The target was a thioredoxin-related protein from Bacteroidota, possibly a single domain of it: MKAILLILLLGAYVSASAQQWVSDYDAALQTAAEEDKAVVLVFSGSDWCAPCIKLDRDIWQDASFQERAAKAFVFYRADFPRKKENQLSEALAEKNAQLAERYNQRGAFPLVVVLNPEGEVLGQTGYKKLSPTEYLEILESFVP

The starting design was a 64-residue minibinder: DRERKKEELKKAVRDFNFGGDEERNLILKMIEEEENLKKIKLRIRQIAVGKFEFYAKVKKILEA

Backbone model:
């Protein structure tokens, strides 16, 4: 009985963790269509871009932000790491480069693009020194 | 010819105004260390985001 209770508690704890980043962009669009949500496409330089790192630490990893944002948004990160040990698979790197050619033509980092499920731009923003609540309100303001 | 294309790429990198030395030096180091032209092309595409004229020249060199 004690071992079963420990297994249930560990399982419940692990199941409470939500994955923020969808691993495939096309799946993110599909999920957004099915769940009547928007997509947040984030262009990031995870190992070189200081404002990208601040945005991740202060906004993306905030538990309250994650819980509230998941009700309206599906998140995809197009990462552009520079260190050799951090390189993505060829397929993922090519996909992220294609996304940048379409949605980040100025080469801004970070860039946060809000899309409808068809991939049309609803709005975009960058790093802002705001609370997680204030930042979420900006993203929500782009959705009709 | 891989070596000729690598030298042409390095010349194009040196001649382009990145607005600073960090991107240029990173790309030059990567070209020296990598032998696979397909991987070089992808790495340049990843580093030089938003530099359309430069990347167009890279594609032309590699596809010639």
């Amino acid at each position: 009985m004690k071992a079963i209770l420990l297994i249930l508690l560990l399982g419940a704890y692990v199941s409470a963790s939500a994955q923020q980043w969808v691993s495939d962009y096309d799946a993110a669009l599909q999920t957004a269509a099915e769940e009547d949500k928007a997509v947040v496409l984030v262009f990031s330089g995870s190992d070189w871009c200081a404002p990208c790192i601040k945005l991740d630490r202060d906004i993306w990893q905030d538990a309250s932000f994650q819980e509230r944002a998941a009700k309206a948004f599906v998140f995809y990160r197009a990462d552009f790491p520079r260190k050799k040990e951090n390189q993505l698979s060829e397929a993922l790197a090519e996909k992220n480069a294609q996304l940048a050619e379409r949605y980040n033509q100025r080469g801004a980092f970070p860039l946060v693009v809000v899309l409808n499920p068809e991939g049309e731009v609803l709005g975009q923003t960058g790093y802002k020194k705001l609370s997680p609540t204030e930042y979420l309100e900006i993203l929500e303001s782009f959705v009709p | 010819d891989r070596e000729r294309k690598k030298e042409e790429l390095k010349k194009a990198v040196r001649d382009f105004n990145f607005g600073g030395d960090e991107e240029r030096n990173l790309i030059l180091k990567m070209i020296e260390e990598e032998e696979n032209l397909k991987k070089i092309k992808l790495r340049i595409r990843q580093i030089a985001v938003g530099k359309f004229e430069f990347y167009a020249k890279v594609k032309k060199i590699l596809e010639a």

The site combined a target helix, spanning E90 to E101, with loops around F80 to Q87 and N104 to F109. Binder helix 3 lay against the target helix, where its K38 and R45 formed salt bridges and its L42 supplied nonpolar packing. Binder E23, L26 and R43 gathered around target R82, while binder V49, in a loop, rested against target F80, G107 and F109. Binder F52, in helix 4, leaned on target Q105.

All structures and binding outcomes here were computed, and none was checked by experiment. Each step made one or two replacements in the incumbent, the best binder up to that point.

Step 1 made D15→E in helix 1, where the aspartate had no stable contact with the target. Introducing it left predicted affinity about the same, and it was not kept. The longer glutamate also stayed clear of the target. A salt bridge appeared between binder E22 and target R82, without evident benefit.

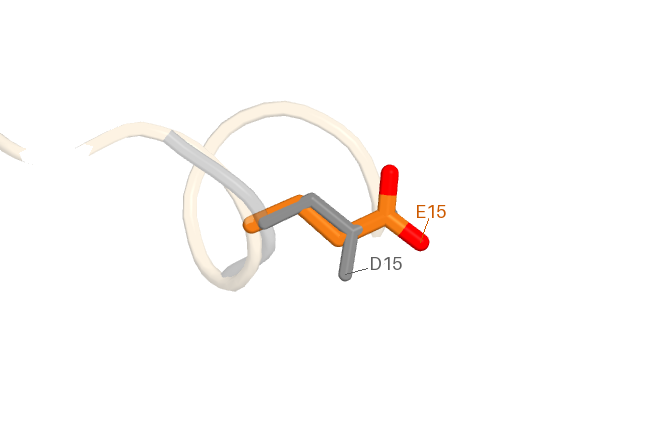
D15→E, with no target residue near enough to draw; close-ups show the old side chain in gray, the new in orange and target residues in blue. In every panel, a dashed line is a polar contact in that particular model; the description keeps to bonds found in a majority of the models.

Step 2 combined L42→Y and V49→M. L42 had packed against target E90, A93 and E94, and V49 against target F80, G107 and F109. Carrying both, the binder was severely impaired in predicted binding relative to the incumbent, and could not be placed reliably on the target. Both new side chains were larger, so crowding was plausible at either position.

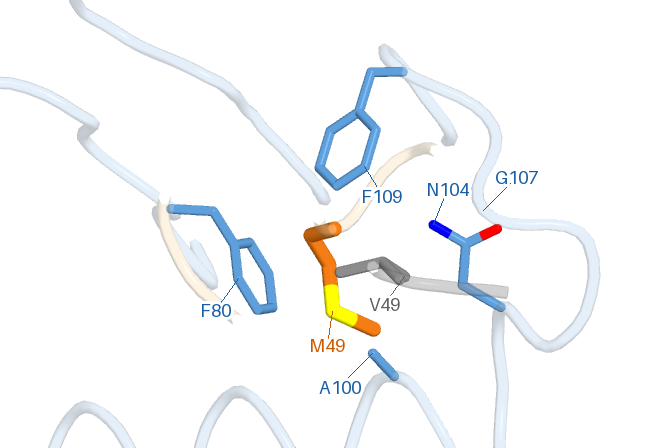
V49→M among target F80, A100, N104, G107 and F109.

Step 3 paired L42→S, at the same contact with the target helix, with G50→P, at a loop glycine that had grazed target Q105, R106 and G107. The variant's predicted affinity was far lower than the incumbent's, and no dependable pose emerged. Serine offers little nonpolar surface and proline restricts the backbone where glycine leaves it free, so either could have been responsible.

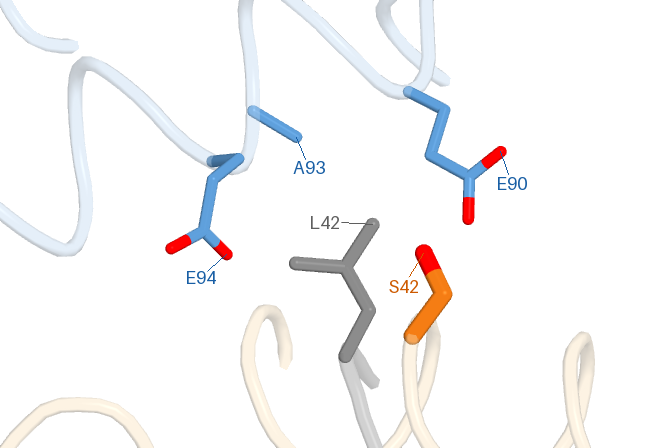
L42→S beside target E90, A93 and E94.

Step 4 made L42→F and I47→L, both in helix 3. L42 had lain on the target helix, while I47 had only brushed target R82. This form was predicted to perform worse than the incumbent. F42 kept target E90 and A93 but lost E94, and L47 packed against R82. Binder R43 also lost its hydrogen bond to target Q87, and V49 its contact with target G107, suggesting that the helix had shifted to accommodate the new shapes.

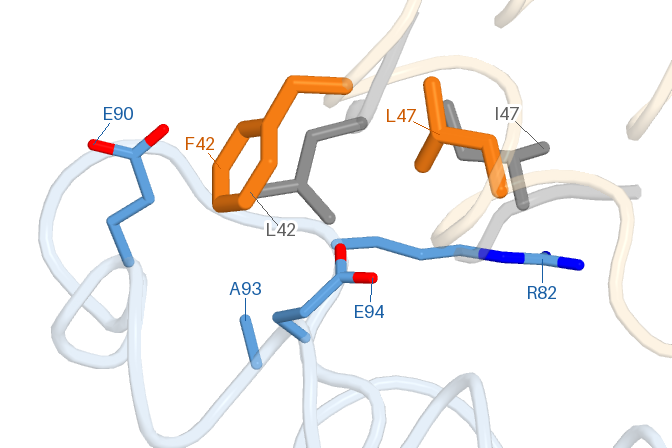
L42→F and I47→L with target R82, E90, A93 and E94.

Step 5 joined V49→I, at the contact with target F80, G107 and F109, to E63→S, at a helix 4 position with no regular partner on the target. As modeled, the pair appeared to impair binding. I49 retained the valine's contacts and added target A100, while S63 stayed uninvolved. The isoleucine was the likelier cause, though it was not isolated: an extra methyl group can touch more surface and still fit less comfortably.

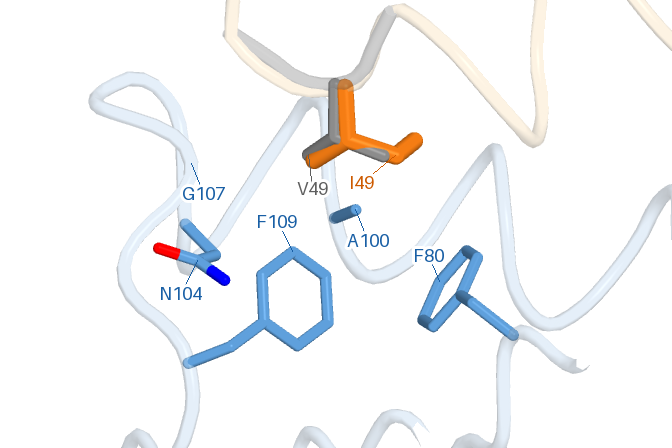
V49→I among target F80, A100, N104, G107 and F109.

Step 6 made L26→H in helix 2, where leucine had packed against target R82, and V49→L, facing the target's F80 and F109. Applied to the incumbent, they were predicted to be highly detrimental, and the binder's placement became uncertain. A polar histidine may have covered the arginine's aliphatic stem less well, or leucine may have been too long for the space that valine filled.

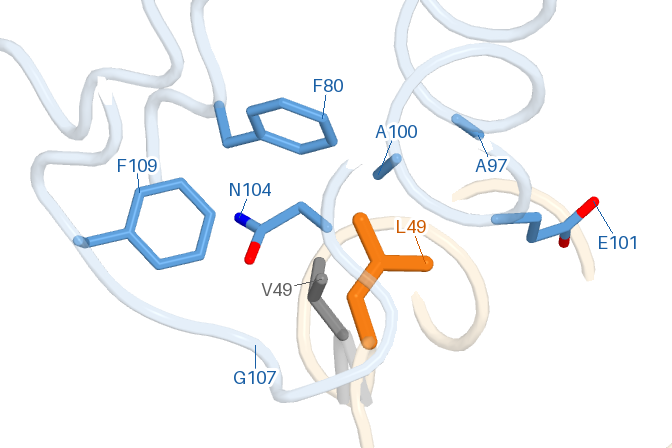
V49→L, laid onto the earlier design's pose, with target residues including F80, A100, G107 and F109.

Step 7 made the single replacement R45→Q in helix 3. The arginine had packed against target A97 and formed a salt bridge with target E101. Introducing glutamine sharply decreased predicted affinity. Q45 still touched A97, but the bridge was gone, as was the hydrogen bond from binder R43 to target Q87. A neutral amide was apparently a poor substitute for positive charge against this acidic helix.

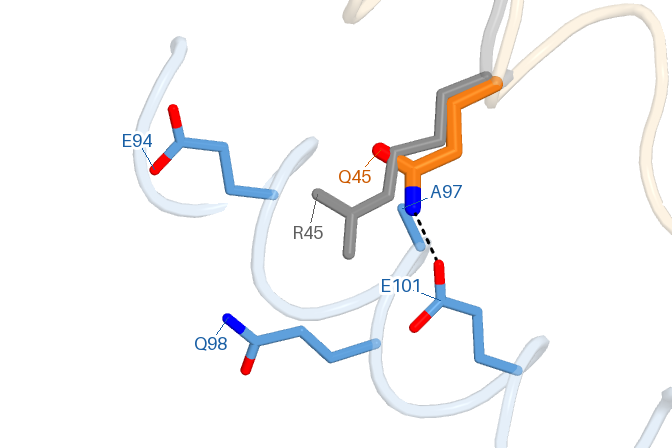
R45→Q facing target E94, A97, Q98 and E101.

Step 8 tried R45→M at the same contact with target A97 and E101. Carrying methionine, the binder was greatly impaired in modeled binding relative to the incumbent. M45 packed against target E94 and A97 but could form no salt bridge, and binder R43 again let go of target Q87. With step 7, this suggested that neither polarity nor a long, flexible chain could stand in for the charged end of arginine.

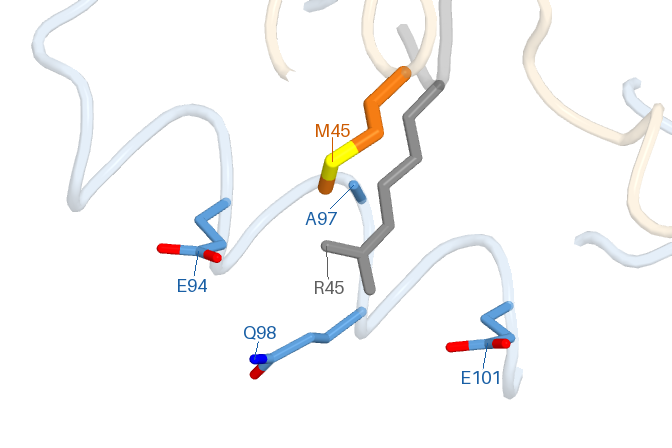
R45→M facing target E94, A97, Q98 and E101.

Step 9 combined K38→N and I47→E in helix 3. K38 had formed a salt bridge with target E90, and I47 had lightly touched target R82. Computed affinity was far lower than the incumbent's, with no trustworthy pose. Removing a positive charge and adding a negative one probably made the helix a poorer partner for the target's glutamates, although the two effects could not be separated.

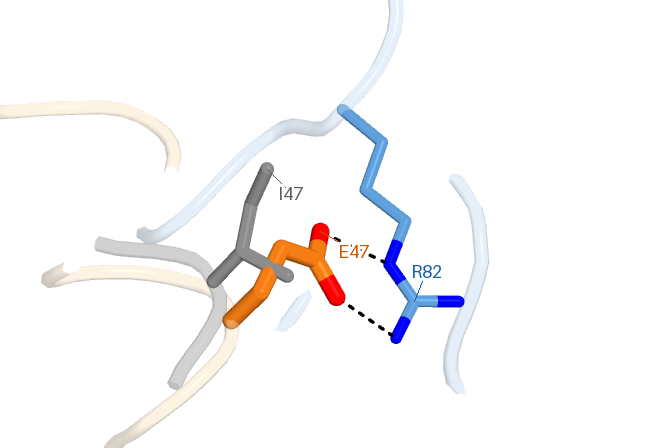
I47→E near target R82.

Step 10 made V13→A in helix 1 and N36→D in the loop before helix 3. Neither old residue had been in lasting contact with the target. This form was predicted to perform better than the incumbent and took its place. The new residues also stayed off the target, but binder R45 gained a salt bridge to target E94 alongside that to E101. A subtle change in the seating of helix 3 may have been involved; the contacts did not show how it arose.

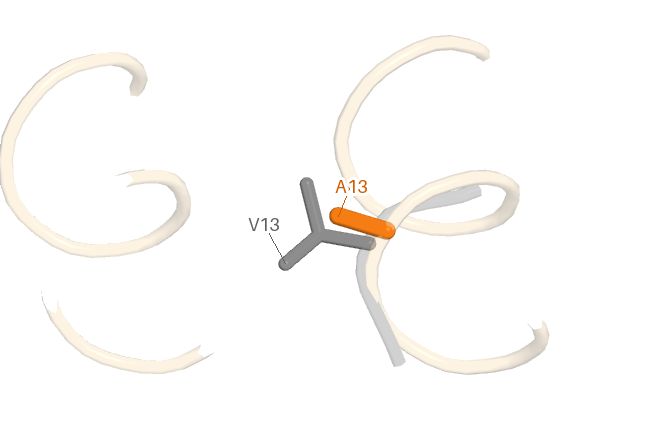
V13→A, with no target residue close enough to be drawn.

Step 11 paired L42→W with Y55→N. In the new incumbent L42 packed against target A93 and E94, while Y55, in helix 4, had no consistent target contact. The modeled pair appeared to impair binding severely, leaving no reliable pose. Tryptophan may have been too bulky to lie against the target helix, and asparagine, which favors helices poorly, may have unsettled helix 4.

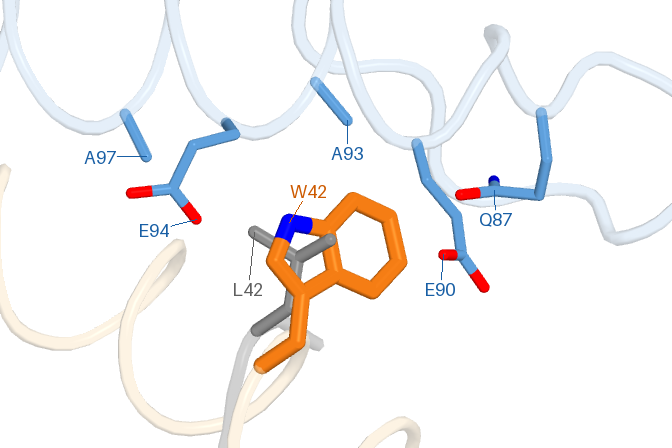
L42→W, laid onto the earlier design's pose, with target Q87, E90, A93, E94 and A97.

Step 12 made F52→Q in helix 4, where the phenyl ring had rested on target Q105. The replacement was predicted to be beneficial for binding and was carried forward. Q52 formed a hydrogen bond to the backbone of Q105. Loops often leave backbone groups free to pair, so an amide plausibly suited this polar part of the site better than a ring did.

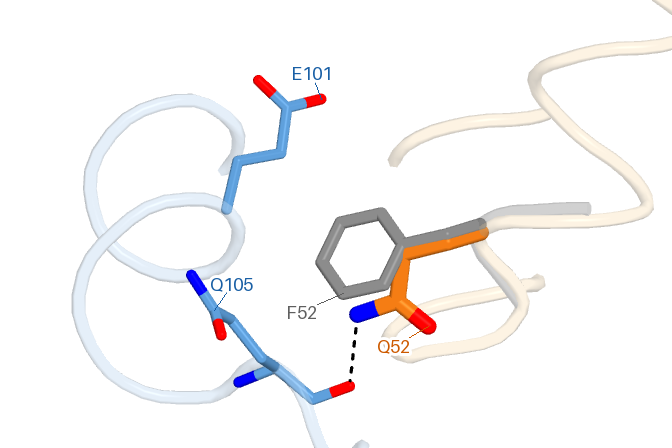
F52→Q beside target E101 and Q105.

Step 13 combined E23→D, at the helix 2 salt bridge to target R82, with Q52→K, at the hydrogen bond to target Q105. Introducing them decreased predicted affinity. D23 kept its bridge, whereas K52 made no lasting contact. Binder R45 also lost target E94, and V49 lost target G107. The missing backbone hydrogen bond was a likely contributor, though the shorter aspartate could also have pulled the binder out of position.

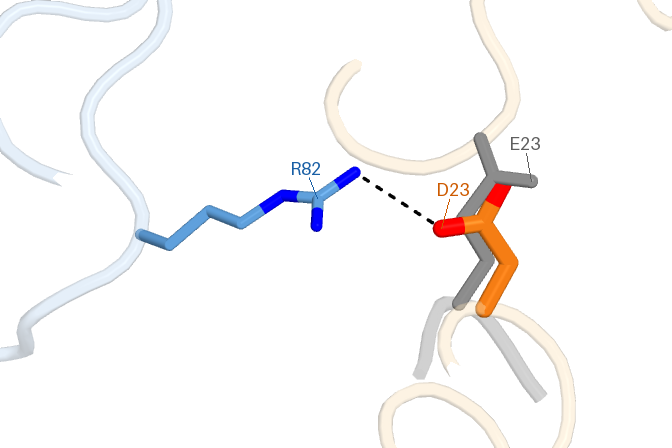
E23→D beside target R82.

Step 14 made R45→D and G50→A. R45 had bridged target E94 and E101 while lying over A97, and G50 had skimmed the target loop from N104 to G107. Carrying these, the binder was heavily impaired in predicted binding against the incumbent, and its pose was unresolved. Aspartate would be expected to repel both glutamates, in keeping with steps 7 and 8, and alanine may have added strain in the binder loop.

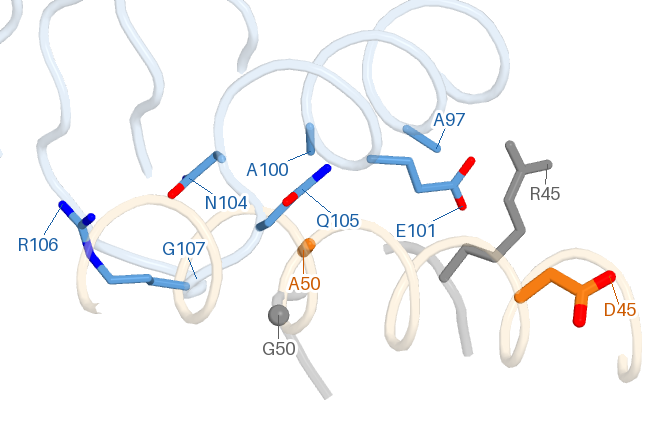
R45→D and G50→A, laid onto the earlier design's pose, with target A97, A100, E101 and N104 to G107.

Step 15 made K39→N and R45→K in helix 3. K39 had only just reached target E90, while R45 had engaged target E94, A97 and E101. The variant's predicted affinity was lower than the incumbent's. K45 preserved the salt bridges and the packing, and N39 was out of contact, so the contacts explained little. Arginine's broad guanidinium group may have paired better than lysine's amine, or the charge lost at position 39 may have mattered.

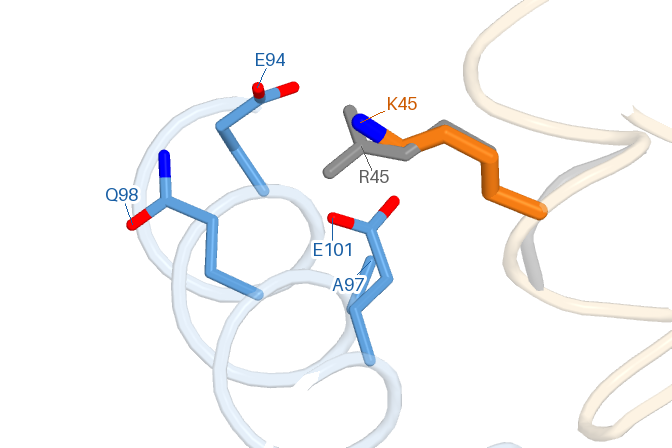
R45→K facing target E94, A97, Q98 and E101.

Step 16 paired V49→I with Q52→E. The valine had sat against target F80, G107 and F109, and the glutamine had bonded to the backbone of target Q105. This form was predicted to perform far worse than the incumbent. I49 again added target A100, while E52 scarcely reached Q105. Glutamate lacks glutamine's hydrogen bond donor and brings negative charge toward an acidic surface, which may have compounded any misfit of the isoleucine.

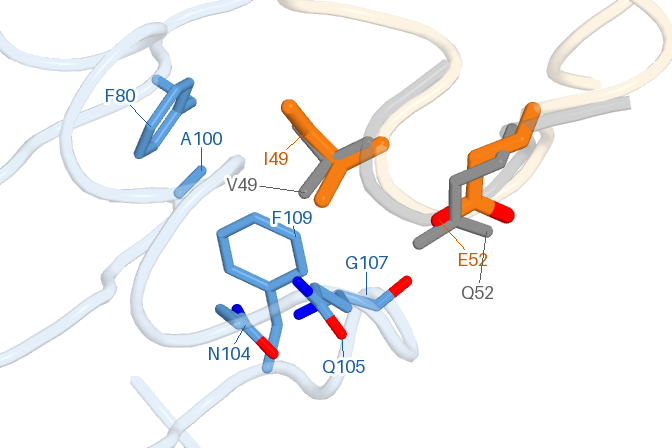
V49→I and Q52→E with target F80, A100, N104, Q105, G107 and F109.

Step 17 made E33→K in helix 2, where the glutamate had formed a salt bridge with target K84. As modeled, the charge reversal appeared to leave binding essentially unaffected, and the incumbent stayed. K33 found no steady partner. The bridge had probably been peripheral and exposed to water, where ion pairs tend to contribute little.

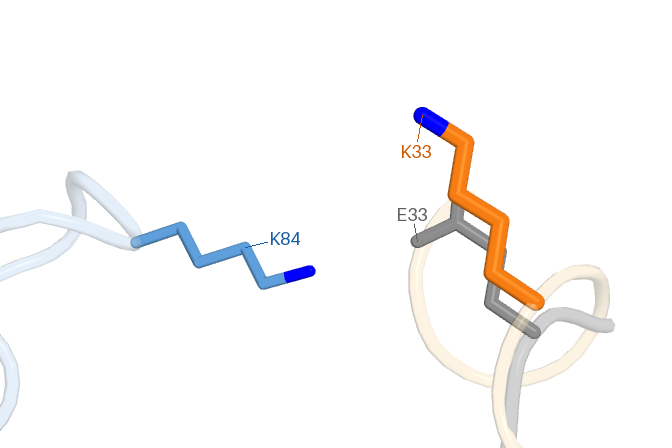
E33→K near target K84.

Step 18 combined D15→E with Y55→L. D15 had been clear of the target, and Y55 had by then come into glancing contact with target E101. Together they were predicted to be beneficial, and the variant became the incumbent. Neither new residue held a target contact, but binder V49 exchanged target G107 for A100. Since D15→E alone had been neutral in step 1, albeit in an earlier design, Y55→L was the likelier contributor, perhaps by adjusting helix 4 and the loop before it.

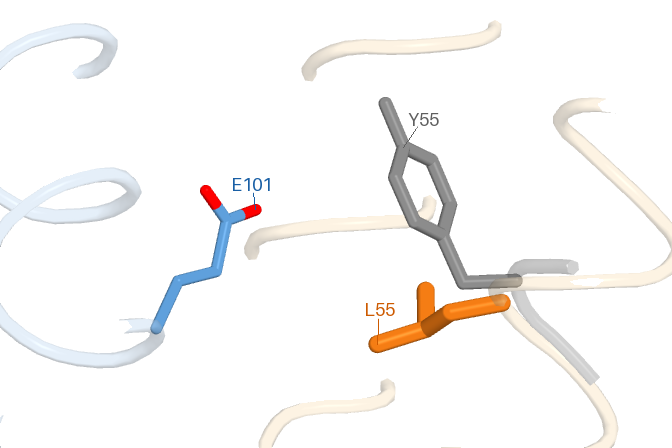
Y55→L near target E101.

Step 19 made D36→N, restoring the original residue at a loop position that had no regular target contact. Introducing it left predicted affinity about the same, so the incumbent kept D36. N36 likewise stayed off the target. This hinted that V13→A had mattered more in step 10, although the design had changed in the meantime.

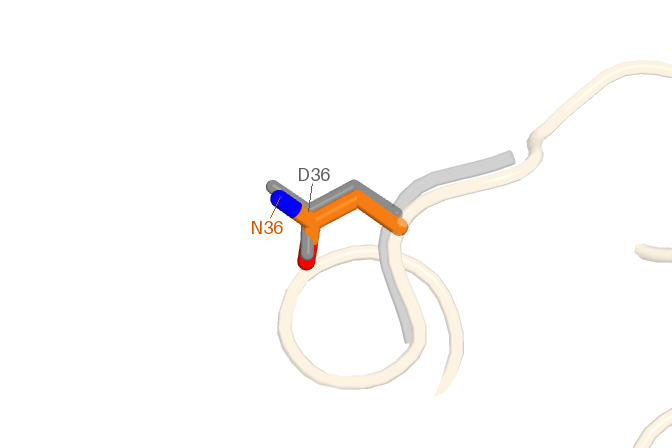
D36→N, with no target residue close enough to be drawn.

The best design overall came from step 18 and carried V13→A, D15→E, N36→D, F52→Q and Y55→L. It was predicted to bind far better than the starting design, with a confidently modeled interface.

Its sequence was: DRERKKEELKKAAREFNFGGDEERNLILKMIEEEEDLKKIKLRIRQIAVGKQEFLAKVKKILEA

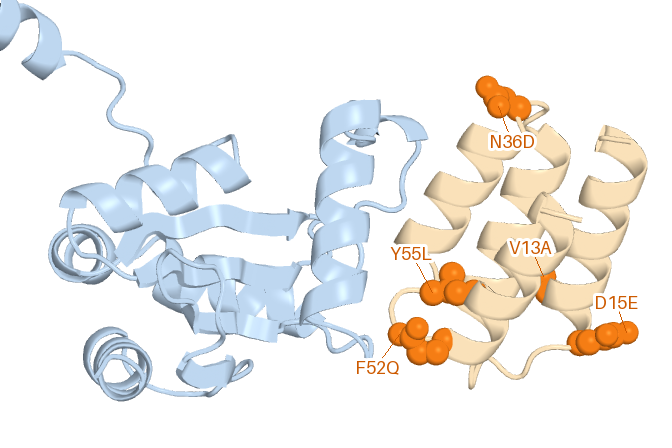
The final complex, with the target in pale blue, the binder in pale orange and side chains that differ from the start as orange spheres.

The predictions favored a binder that met the target's acidic helix with arginine at position 45, lying over A97 and bridging E94 and E101. Neutral residues there were very costly, and variants with aspartate or even lysine also fell behind. They favored leucine at 42 against target A93 and E94, and valine at 49 against target F80, A100 and F109. Every variant that altered either position did worse, though each carried a second replacement. At 52 they favored glutamine, a neutral amide able to bond to the backbone of target Q105. Binder E23 and L26 held target R82, and R43 bonded to target Q87, but none of these was tested alone.

The changes to avoid, by the same predictions, were loss of positive charge at 45 and, on the weaker evidence of paired replacements, aromatic or very small residues at 42, anything larger than valine at 49, charged residues at 52, a more acidic helix 3 and replacement of G50. With the central contacts preserved, the remaining predicted gains came from replacements outside the direct interface, most plausibly alanine at 13 and leucine at 55.